# A nanobody against a ribosome-associated protein, side chain by side chain

Our target was an HPF/RaiA family ribosome-associated protein from an unclassified Flavihumibacter. The site lay mainly along its first strand, the following loop and the helix beyond. Every structure and binding effect we will discuss was computed, and none was measured.

Here is the target: MTIEIHSPYQKVDEKFLLELEKEIMHLSNLNKNISRAEINFRIDDPASLENKICEIRLTIYSDNLFSRRVSSSFEEAAREVIGDLHSKVVNQALLKNELPDELTTSIEI

And here is the starting nanobody: QVQLVESGGGLVQAGGSLRLSCAVSGRTSSVYAVGWFRQAPGKEREFVAGIRLNGPIIYVADSAKGRFTISRDNAKNSVYLQMDSLKPEDTALYYCAAREKEYVGNYNDEANYDYWGQGTQVTVSS

Computed backbone of the complex, before any changes:
Amino acid sequence: MTIEIHSPYQKVDEKFLLELEKEIMHLSNLNKNISRAEINFRIDDPASLENKICEIRLTIYSDNLFSRRVSSSFEEAAREVIGDLHSKVVNQALLKNELPDELTTSIEI
Amino acid sequence: QVQLVESGGGLVQAGGSLRLSCAVSGRTSSVYAVGWFRQAPGKEREFVAGIRLNGPIIYVADSAKGRFTISRDNAKNSVYLQMDSLKPEDTALYYCAAREKEYVGNYNDEANYDYWGQGTQVTVSS
Repeated sequence: MTIEIHSPYQKVDEKFLLELEKEIMHLSNLNKNISRAEINFRIDDPASLENKICEIRLTIYSDNLFSRRVSSSFEEAAREVIGDLHSKVVNQALLKNELPDELTTSIEI
Repeated sequence: QVQLVESGGGLVQAGGSLRLSCAVSGRTSSVYAVGWFRQAPGKEREFVAGIRLNGPIIYVADSAKGRFTISRDNAKNSVYLQMDSLKPEDTALYYCAAREKEYVGNYNDEANYDYWGQGTQVTVSS
């Protein structure tokens, strides 16, 4: 799996980027078919206090899952995106009848 | 000390592809990240793509997004830049560079890279 970051003008704390990597790897454990995460950080309206955008797109086979949030900090925007993607990853696995091994544990007849 | 040697440059027609290689030698365990930069004649050197050697994170400049792919082979101490859909504007001398600093703030700032290769020429004809 590859994590690609686009943030040419914005500084995001490297320690937070390592935490974000960990959260994305957790999503990959929920769905092993996630091959790529594309992360974009940008600033929207400079006049707004909540103008820090995080977008994350996950590639899953021929599909993708996308989330975009705006907040007063990139770190908070990213946390909101991760929470949204967690729900989407779980829901997509259930709809396709593909559950991650970690979630489906010993439910056998 | 760390040494970097680029290879894979050449002449290619627009729309074509090239794969650049960066062989890293010396104290390779001290290298945190490798980046590709390029310099066209009369232009400042600019960041193209970068990769951390201890995790899955890559950085890609907007000008290369969707066209260039950076990858690594840690067993061979090598970093690769696959360049697809080449344009005449991609004509430049391409350098790989290594940094030992874990955190730099600006991923595209060449001042944060400690070791540099000699460069390999990429020429894209129309």

Residues are numbered sequentially along each chain, without an antibody numbering scheme. A script chose the substitutions, always in the binder, and each variant was compared with the best design so far, the baseline.

## Along the target's strand and loop

We began with Ile58Asp/Tyr107Met. Ile58, in CDR2, lay against target Thr2 and Glu4 and paired its backbone with Ile3 and Ile5. Tyr107, in CDR3, touched target Leu17. Computed binding went down, and the starting design remained the baseline. No reliable pose emerged, but aspartate generally favors strands less than isoleucine does and may have disturbed the pairing.

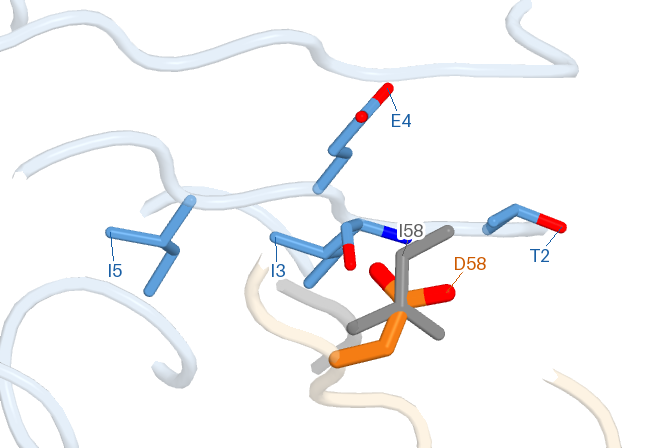
Ile58Asp beside target Thr2 through Ile5, with the old side chain gray, the new one orange and target residues blue. Each close-up shows one of several predicted models, with close polar atoms joined by dashes; the discussion ignores those that don't recur across predictions.

Next came Asn108Gly, at a CDR3 residue that only grazed target Pro8. This variant came out ahead in the prediction and became the baseline. Gly108 made a backbone hydrogen bond with Pro8, while binder Phe47 and Asn106 reached target Pro8 and Tyr9, respectively, although binder Lys65 lost its salt bridge to target Glu38. Glycine's flexibility probably let the loops fit more closely.

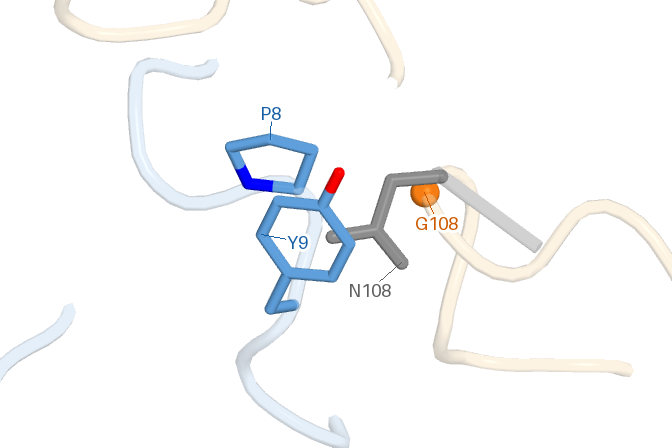
Asn108Gly with target Pro8 and Tyr9.

In Gly55Ser/Gly105Arg, both glycines had made only glancing contact, the first with target Glu21 and the second with Gln10 through Val12. The modelled interaction got stronger, and we carried both substitutions forward. Ser55 hydrogen-bonded to Glu21, while Arg105 bonded to the backbone of target Lys11 and rested against Asp13. Binder Tyr59 gained a hydrogen bond to target Glu14, though binder Arg52's salt bridge to Glu21 and Gly108's backbone bond were lost. New donors plausibly suited this acidic surface, but we cannot divide the credit.

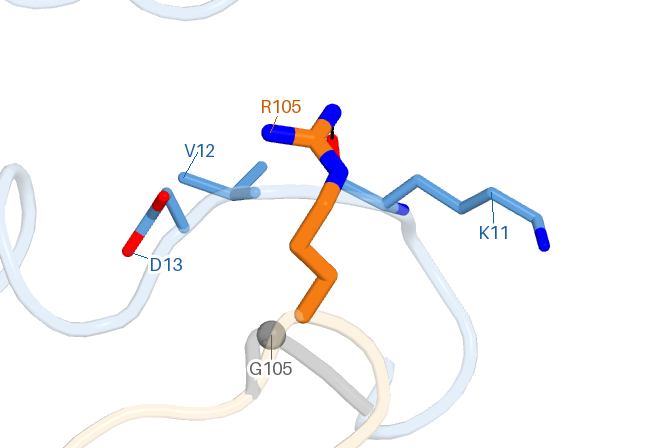
Gly105Arg alongside target Lys11, Val12 and Asp13.

## Where CDR2 and CDR3 meet the helix

Now consider Arg52Asp/Pro56Ile. By this point Arg52 formed a salt bridge with target Glu14 and touched Leu18. Pro56 paired its backbone with target Ile3 and lay against Ile3 and Glu21. Computed binding fell sharply, so the baseline stood. Asp52 put a negative charge beside Glu14, and Ile56 kept the packing but lost the pairing. Repulsion was a likely cause, though neither substitution was tested alone.

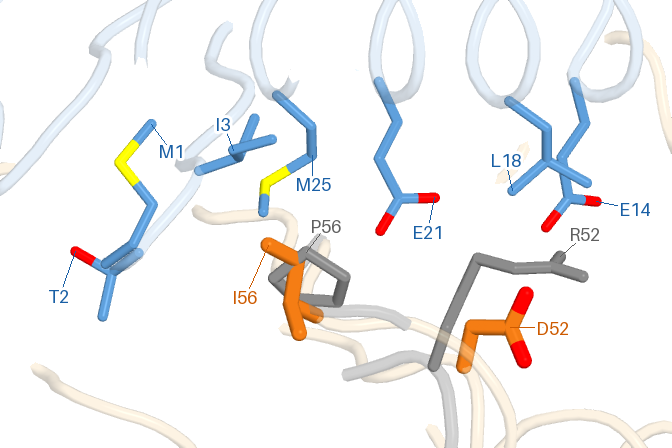
Arg52Asp/Pro56Ile with target Ile3, Glu14, Leu18 and Glu21.

Val104Arg/Asn106Met changed CDR3, where Val104 held target Glu14 through packing and backbone hydrogen bonds, and Asn106 leaned on target Tyr9. The pair came out far behind in the prediction and was dropped. With no dependable pose, we can only suspect that the long arginine crowded the approach to Glu14.

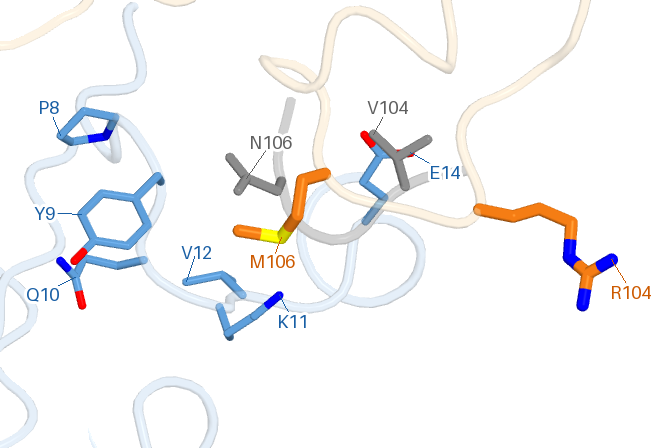
Val104Arg/Asn106Met near target Pro8 through Val12 and Glu14.

Then came Pro56Gly/Tyr107Val. Pro56 sat against target Ile3 and Glu21, while Tyr107 now spanned target Ile5, Ser7, Pro8 and Leu17 and hydrogen-bonded to Ser7's backbone. The modelled interaction got much weaker, and we kept neither change. Gly56 made no lasting contact, and Val107 touched only target Glu14. Both smaller residues probably left surface uncovered.

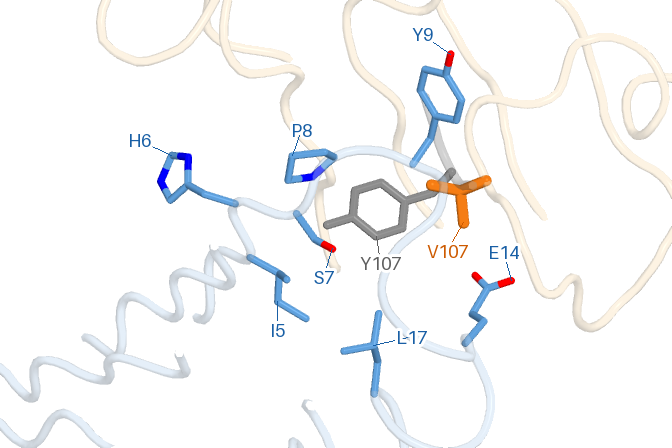
Tyr107Val among target Ile5, Ser7, Pro8, Glu14 and Leu17.

Ser55Asn/Ile57Leu altered neighbors in CDR2. Ser55 had bonded to target Glu21, and Ile57 had nestled among target Ile3, Leu17, Leu18 and Glu21. This variant was expected to reduce affinity greatly and was set aside. The binder shifted, leaving Leu57 against target Ile5 and Asn55 with only faint contacts, while binder Arg52 switched from target Glu14 to Glu21. Side-chain shape apparently mattered at one or both positions.

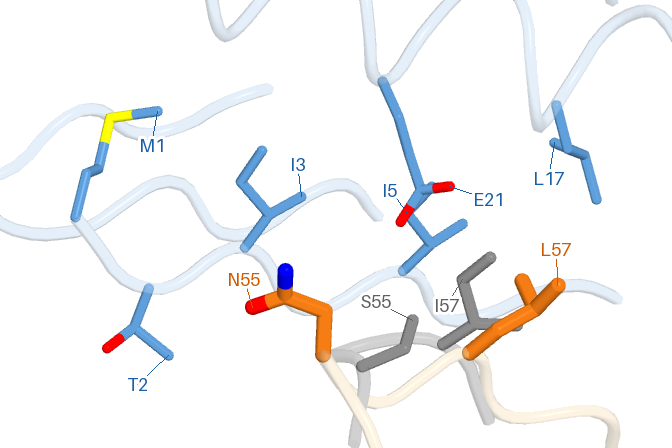
Ser55Asn/Ile57Leu near target Ile3, Ile5, Leu17 and Glu21, with the old binder laid onto the new pose.

Tyr59Asn replaced a CDR2 residue that touched target Ile5 and Glu14 and hydrogen-bonded to the latter. Computed binding went down steeply, so tyrosine stayed. The complex could not be modelled with confidence, but asparagine was presumably too short to bridge strand and helix.

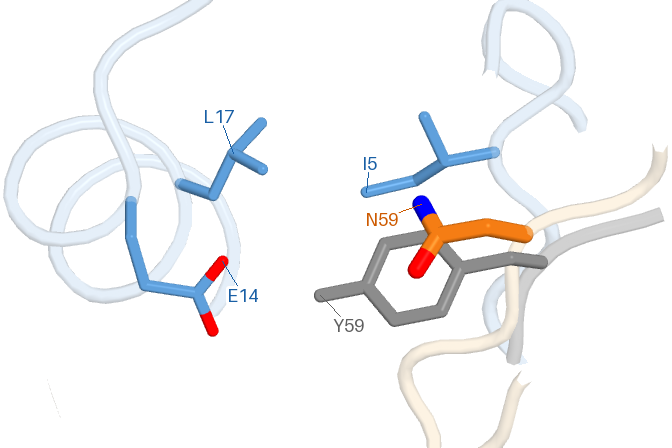
Tyr59Asn with target Ile5, Glu14 and Leu17.

What about Ser55Pro/Arg99Tyr? Ser55 had its hydrogen bond to target Glu21, and Arg99, in CDR3, had a salt bridge to target Glu14. The variant finished far behind in the prediction, without a trustworthy pose, and was discarded. Proline cannot donate a hydrogen bond and tyrosine carries no positive charge, so either glutamate may have lost a partner.

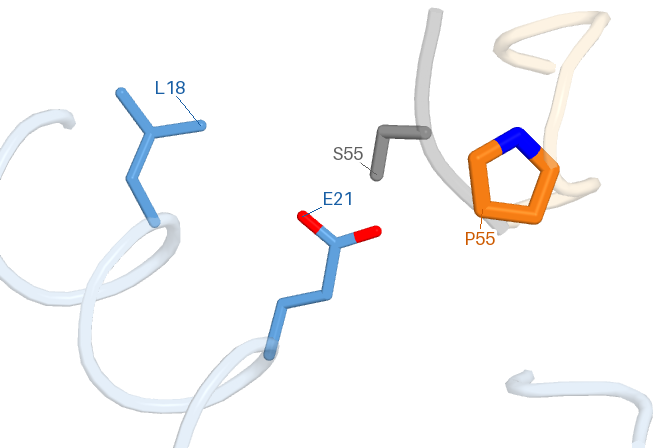
Ser55Pro beside target Leu18 and Glu21.

Tyr103Glu changed a CDR3 ring lying across target Glu14, Lys15 and Leu18. The modelled interaction became far weaker, leaving the baseline unchanged. No clear pose was found. Losing the ring and bringing another acid toward Glu14 could both have contributed.

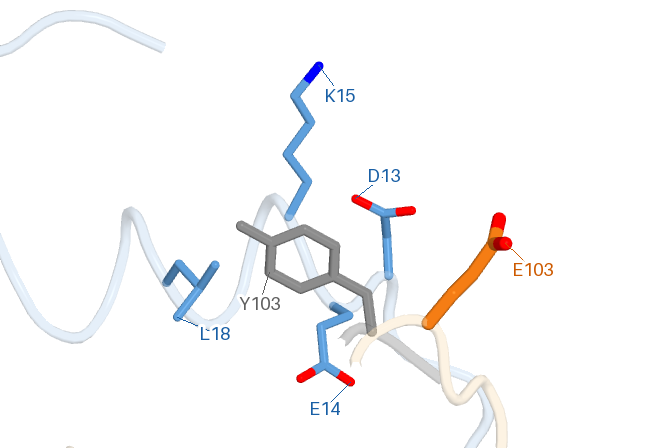
Tyr103Glu with target Asp13, Glu14, Lys15 and Leu18.

We then saw Ser55Asn alone, again replacing the hydroxyl that bonded to target Glu21. It was expected to reduce affinity substantially and was not kept. There was no reliable pose to inspect, but the loss evidently did not require Ile57Leu. Perhaps this turn had room only for a small residue.

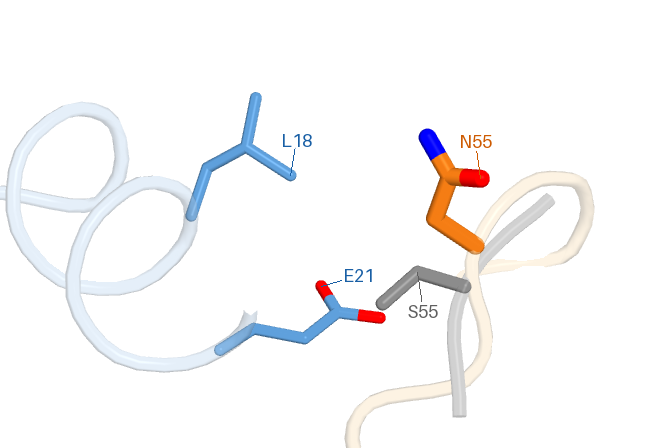
Ser55Asn near target Leu18 and Glu21.

Tyr103Gly removed the side chain that covered target Glu14, Lys15 and Leu18. Computed binding dropped a long way, and we retained tyrosine. Gly103 offered only a backbone hydrogen bond to Glu14, and binder Arg105 slipped off target Asp13. Since no charge was added, the ring's packing itself seemed important.

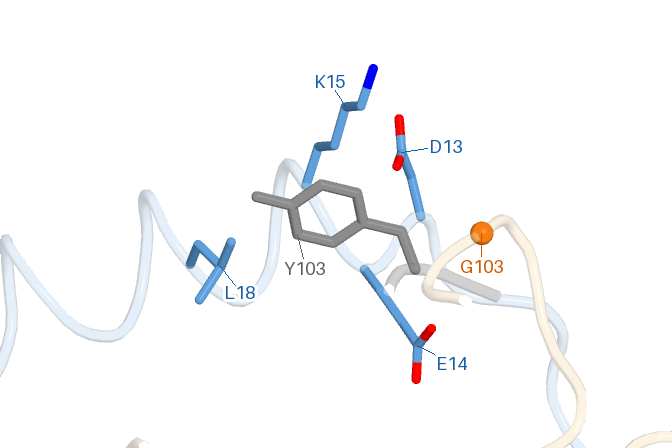
Tyr103Gly beside target Asp13 through Lys15 and Leu18.

Val104His returned to the residue whose backbone bonded to target Glu14 as it packed there. It came out well behind in the prediction, so valine remained. No convincing pose emerged. As with arginine, a larger, more polar side chain may not have fitted so near the helix.

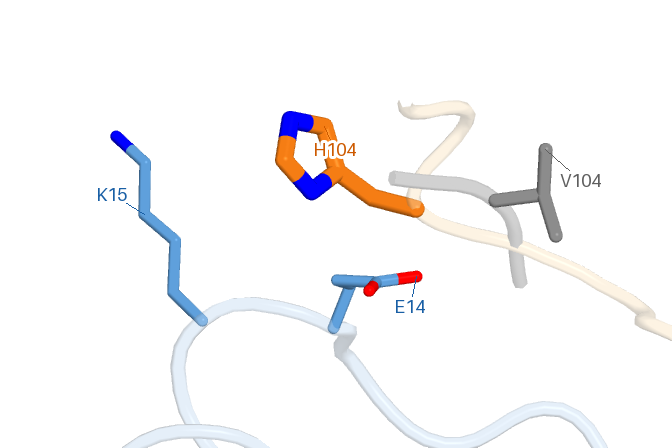
Val104His with target Glu14 and Lys15.

## Across the seam between strand and helix

With Tyr107Arg, we revisited the tyrosine that contacted target Ile5, Ser7, Pro8 and Leu17. The modelled interaction weakened greatly, and the baseline held. The binder's placement was uncertain, but a flexible, charged chain was probably a poor match for this largely nonpolar patch. The earlier methionine and valine variants were also consistent with a preference for the ring.

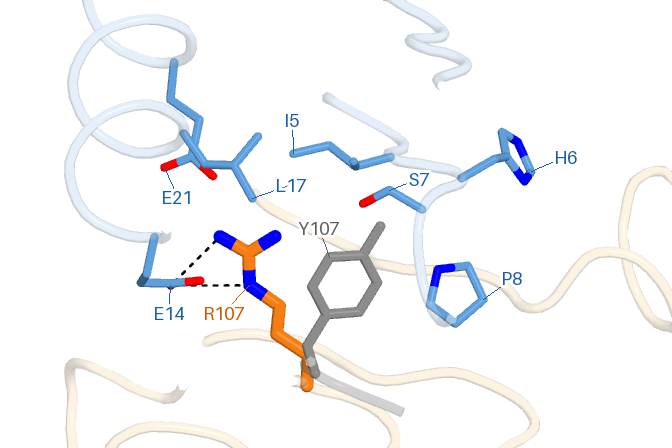
Tyr107Arg near target Ile5 through Pro8 and Leu17.

Pro56Leu changed the CDR2 residue that paired with target Ile3 and rested against Ile3 and Glu21. Computed binding went up, and this became the baseline. Leu56 preserved those contacts, reached target Met25 and added a hydrogen bond from its backbone to Glu21. Binder Asn106 and Tyr107 gained contact with target Gln10, while packing on target Pro8 was lost. Leucine seemingly extended the hydrophobic contact without sacrificing the strand pairing, which the isoleucine and glycine variants had both lost.

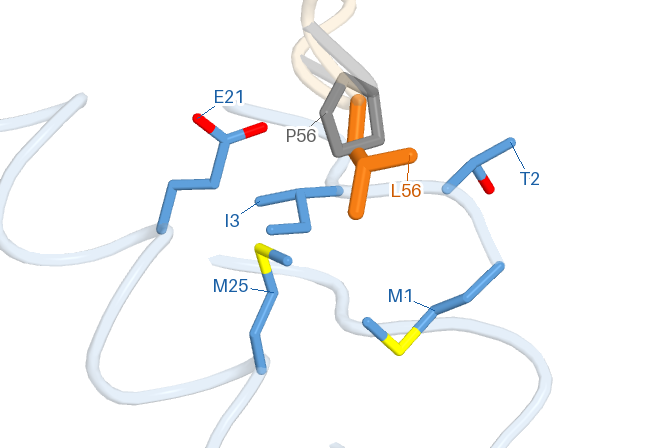
Pro56Leu among target Ile3, Glu21 and Met25.

From there came Tyr103Pro, at the ring still covering target Glu14, Lys15 and Leu18. It was expected to reduce affinity markedly and went no further. Pro103 touched only Glu14, and binder Tyr59 lost its hydrogen bond to that residue, although binder Tyr32 gained one. Proline probably covered too little of the helix.

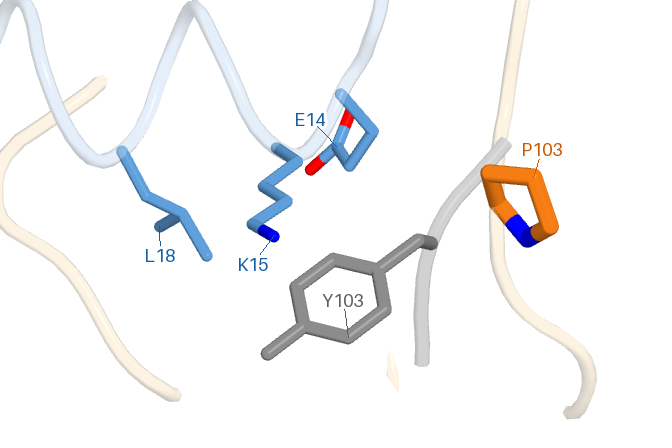
Tyr103Pro with target Glu14, Lys15 and Leu18.

Lys101Pro/Tyr103Pro combined the same replacement of that helix-facing ring with a change at Lys101, which had no persistent target contact. The pair landed far behind the baseline in the prediction and was dropped. Pro101 likewise had no stable partner, while Pro103 reached target Glu14 and Lys15 but missed Leu18. The absent ring again offered the simplest explanation.

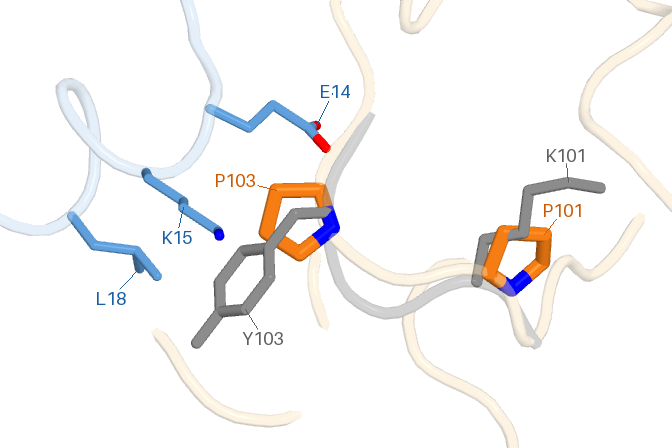
Lys101Pro/Tyr103Pro shown with target Glu14, Lys15 and Leu18.

Ile58Leu/Tyr59Ser brought us back to CDR2. Ile58 paired with target Ile3 and Ile5 and touched Glu4, while Tyr59 contacted target Ile5, Glu14 and Leu17 and hydrogen-bonded to Glu14. Computed binding went down heavily, and neither substitution was kept. Leu58 retained the pairing but lost Glu4, and Ser59 merely brushed Ile5. Given Tyr59Asn, losing tyrosine may have been enough, though leucine could have contributed.

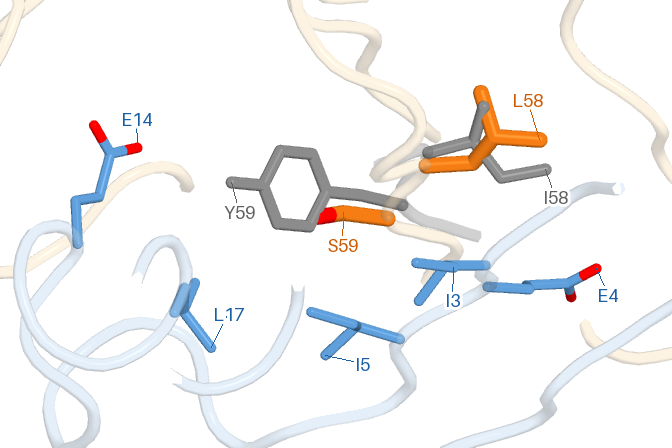
Ile58Leu/Tyr59Ser beside target Ile3 through Ile5, Glu14 and Leu17.

## The whole interface

The best design carried Gly55Ser/Pro56Leu/Gly105Arg/Asn108Gly. It came out far ahead of the start in the prediction, with a confidently modelled interface.

Here is its sequence: QVQLVESGGGLVQAGGSLRLSCAVSGRTSSVYAVGWFRQAPGKEREFVAGIRLNSLIIYVADSAKGRFTISRDNAKNSVYLQMDSLKPEDTALYYCAAREKEYVRNYGDEANYDYWGQGTQVTVSS

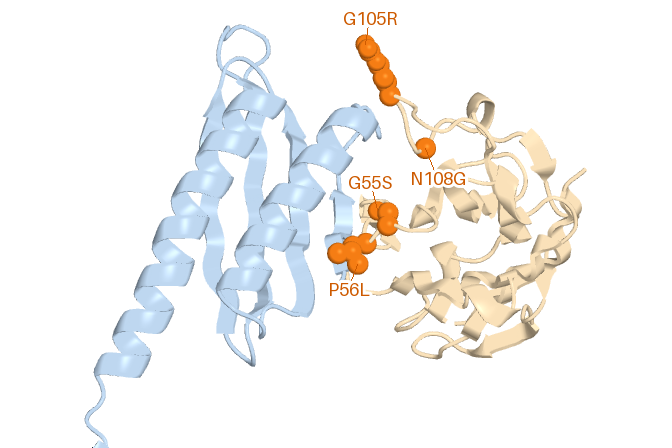
The final complex, with the target pale blue, the binder pale orange and side chains that differ from the start as orange spheres.

So what did this target want? Along its strand, the predictions favored backbone pairing from binder positions 56, 58 and 60 to target Ile3 and Ile5. They favored hydrophobic side chains there too, with leucine at 56 reaching target Met25 and isoleucines retained at 57 and 58.

At the helix, the favored design surrounded target Glu14 with positive charge from binder Arg52 and Arg99 and hydrogen bonds from Tyr59 and the backbone of a compact Val104. Tyrosines at binder positions 59, 103 and 107 supplied broad packing, and every variant replacing one fell behind.

Around that core, the predictions favored glycine at binder position 108, and serine at 55 together with arginine at 105, although Ser55 was not among the final contacts. They argued against acids near target Glu14, bulky residues at binder position 104, asparagine at 55, and giving up any of those tyrosine rings.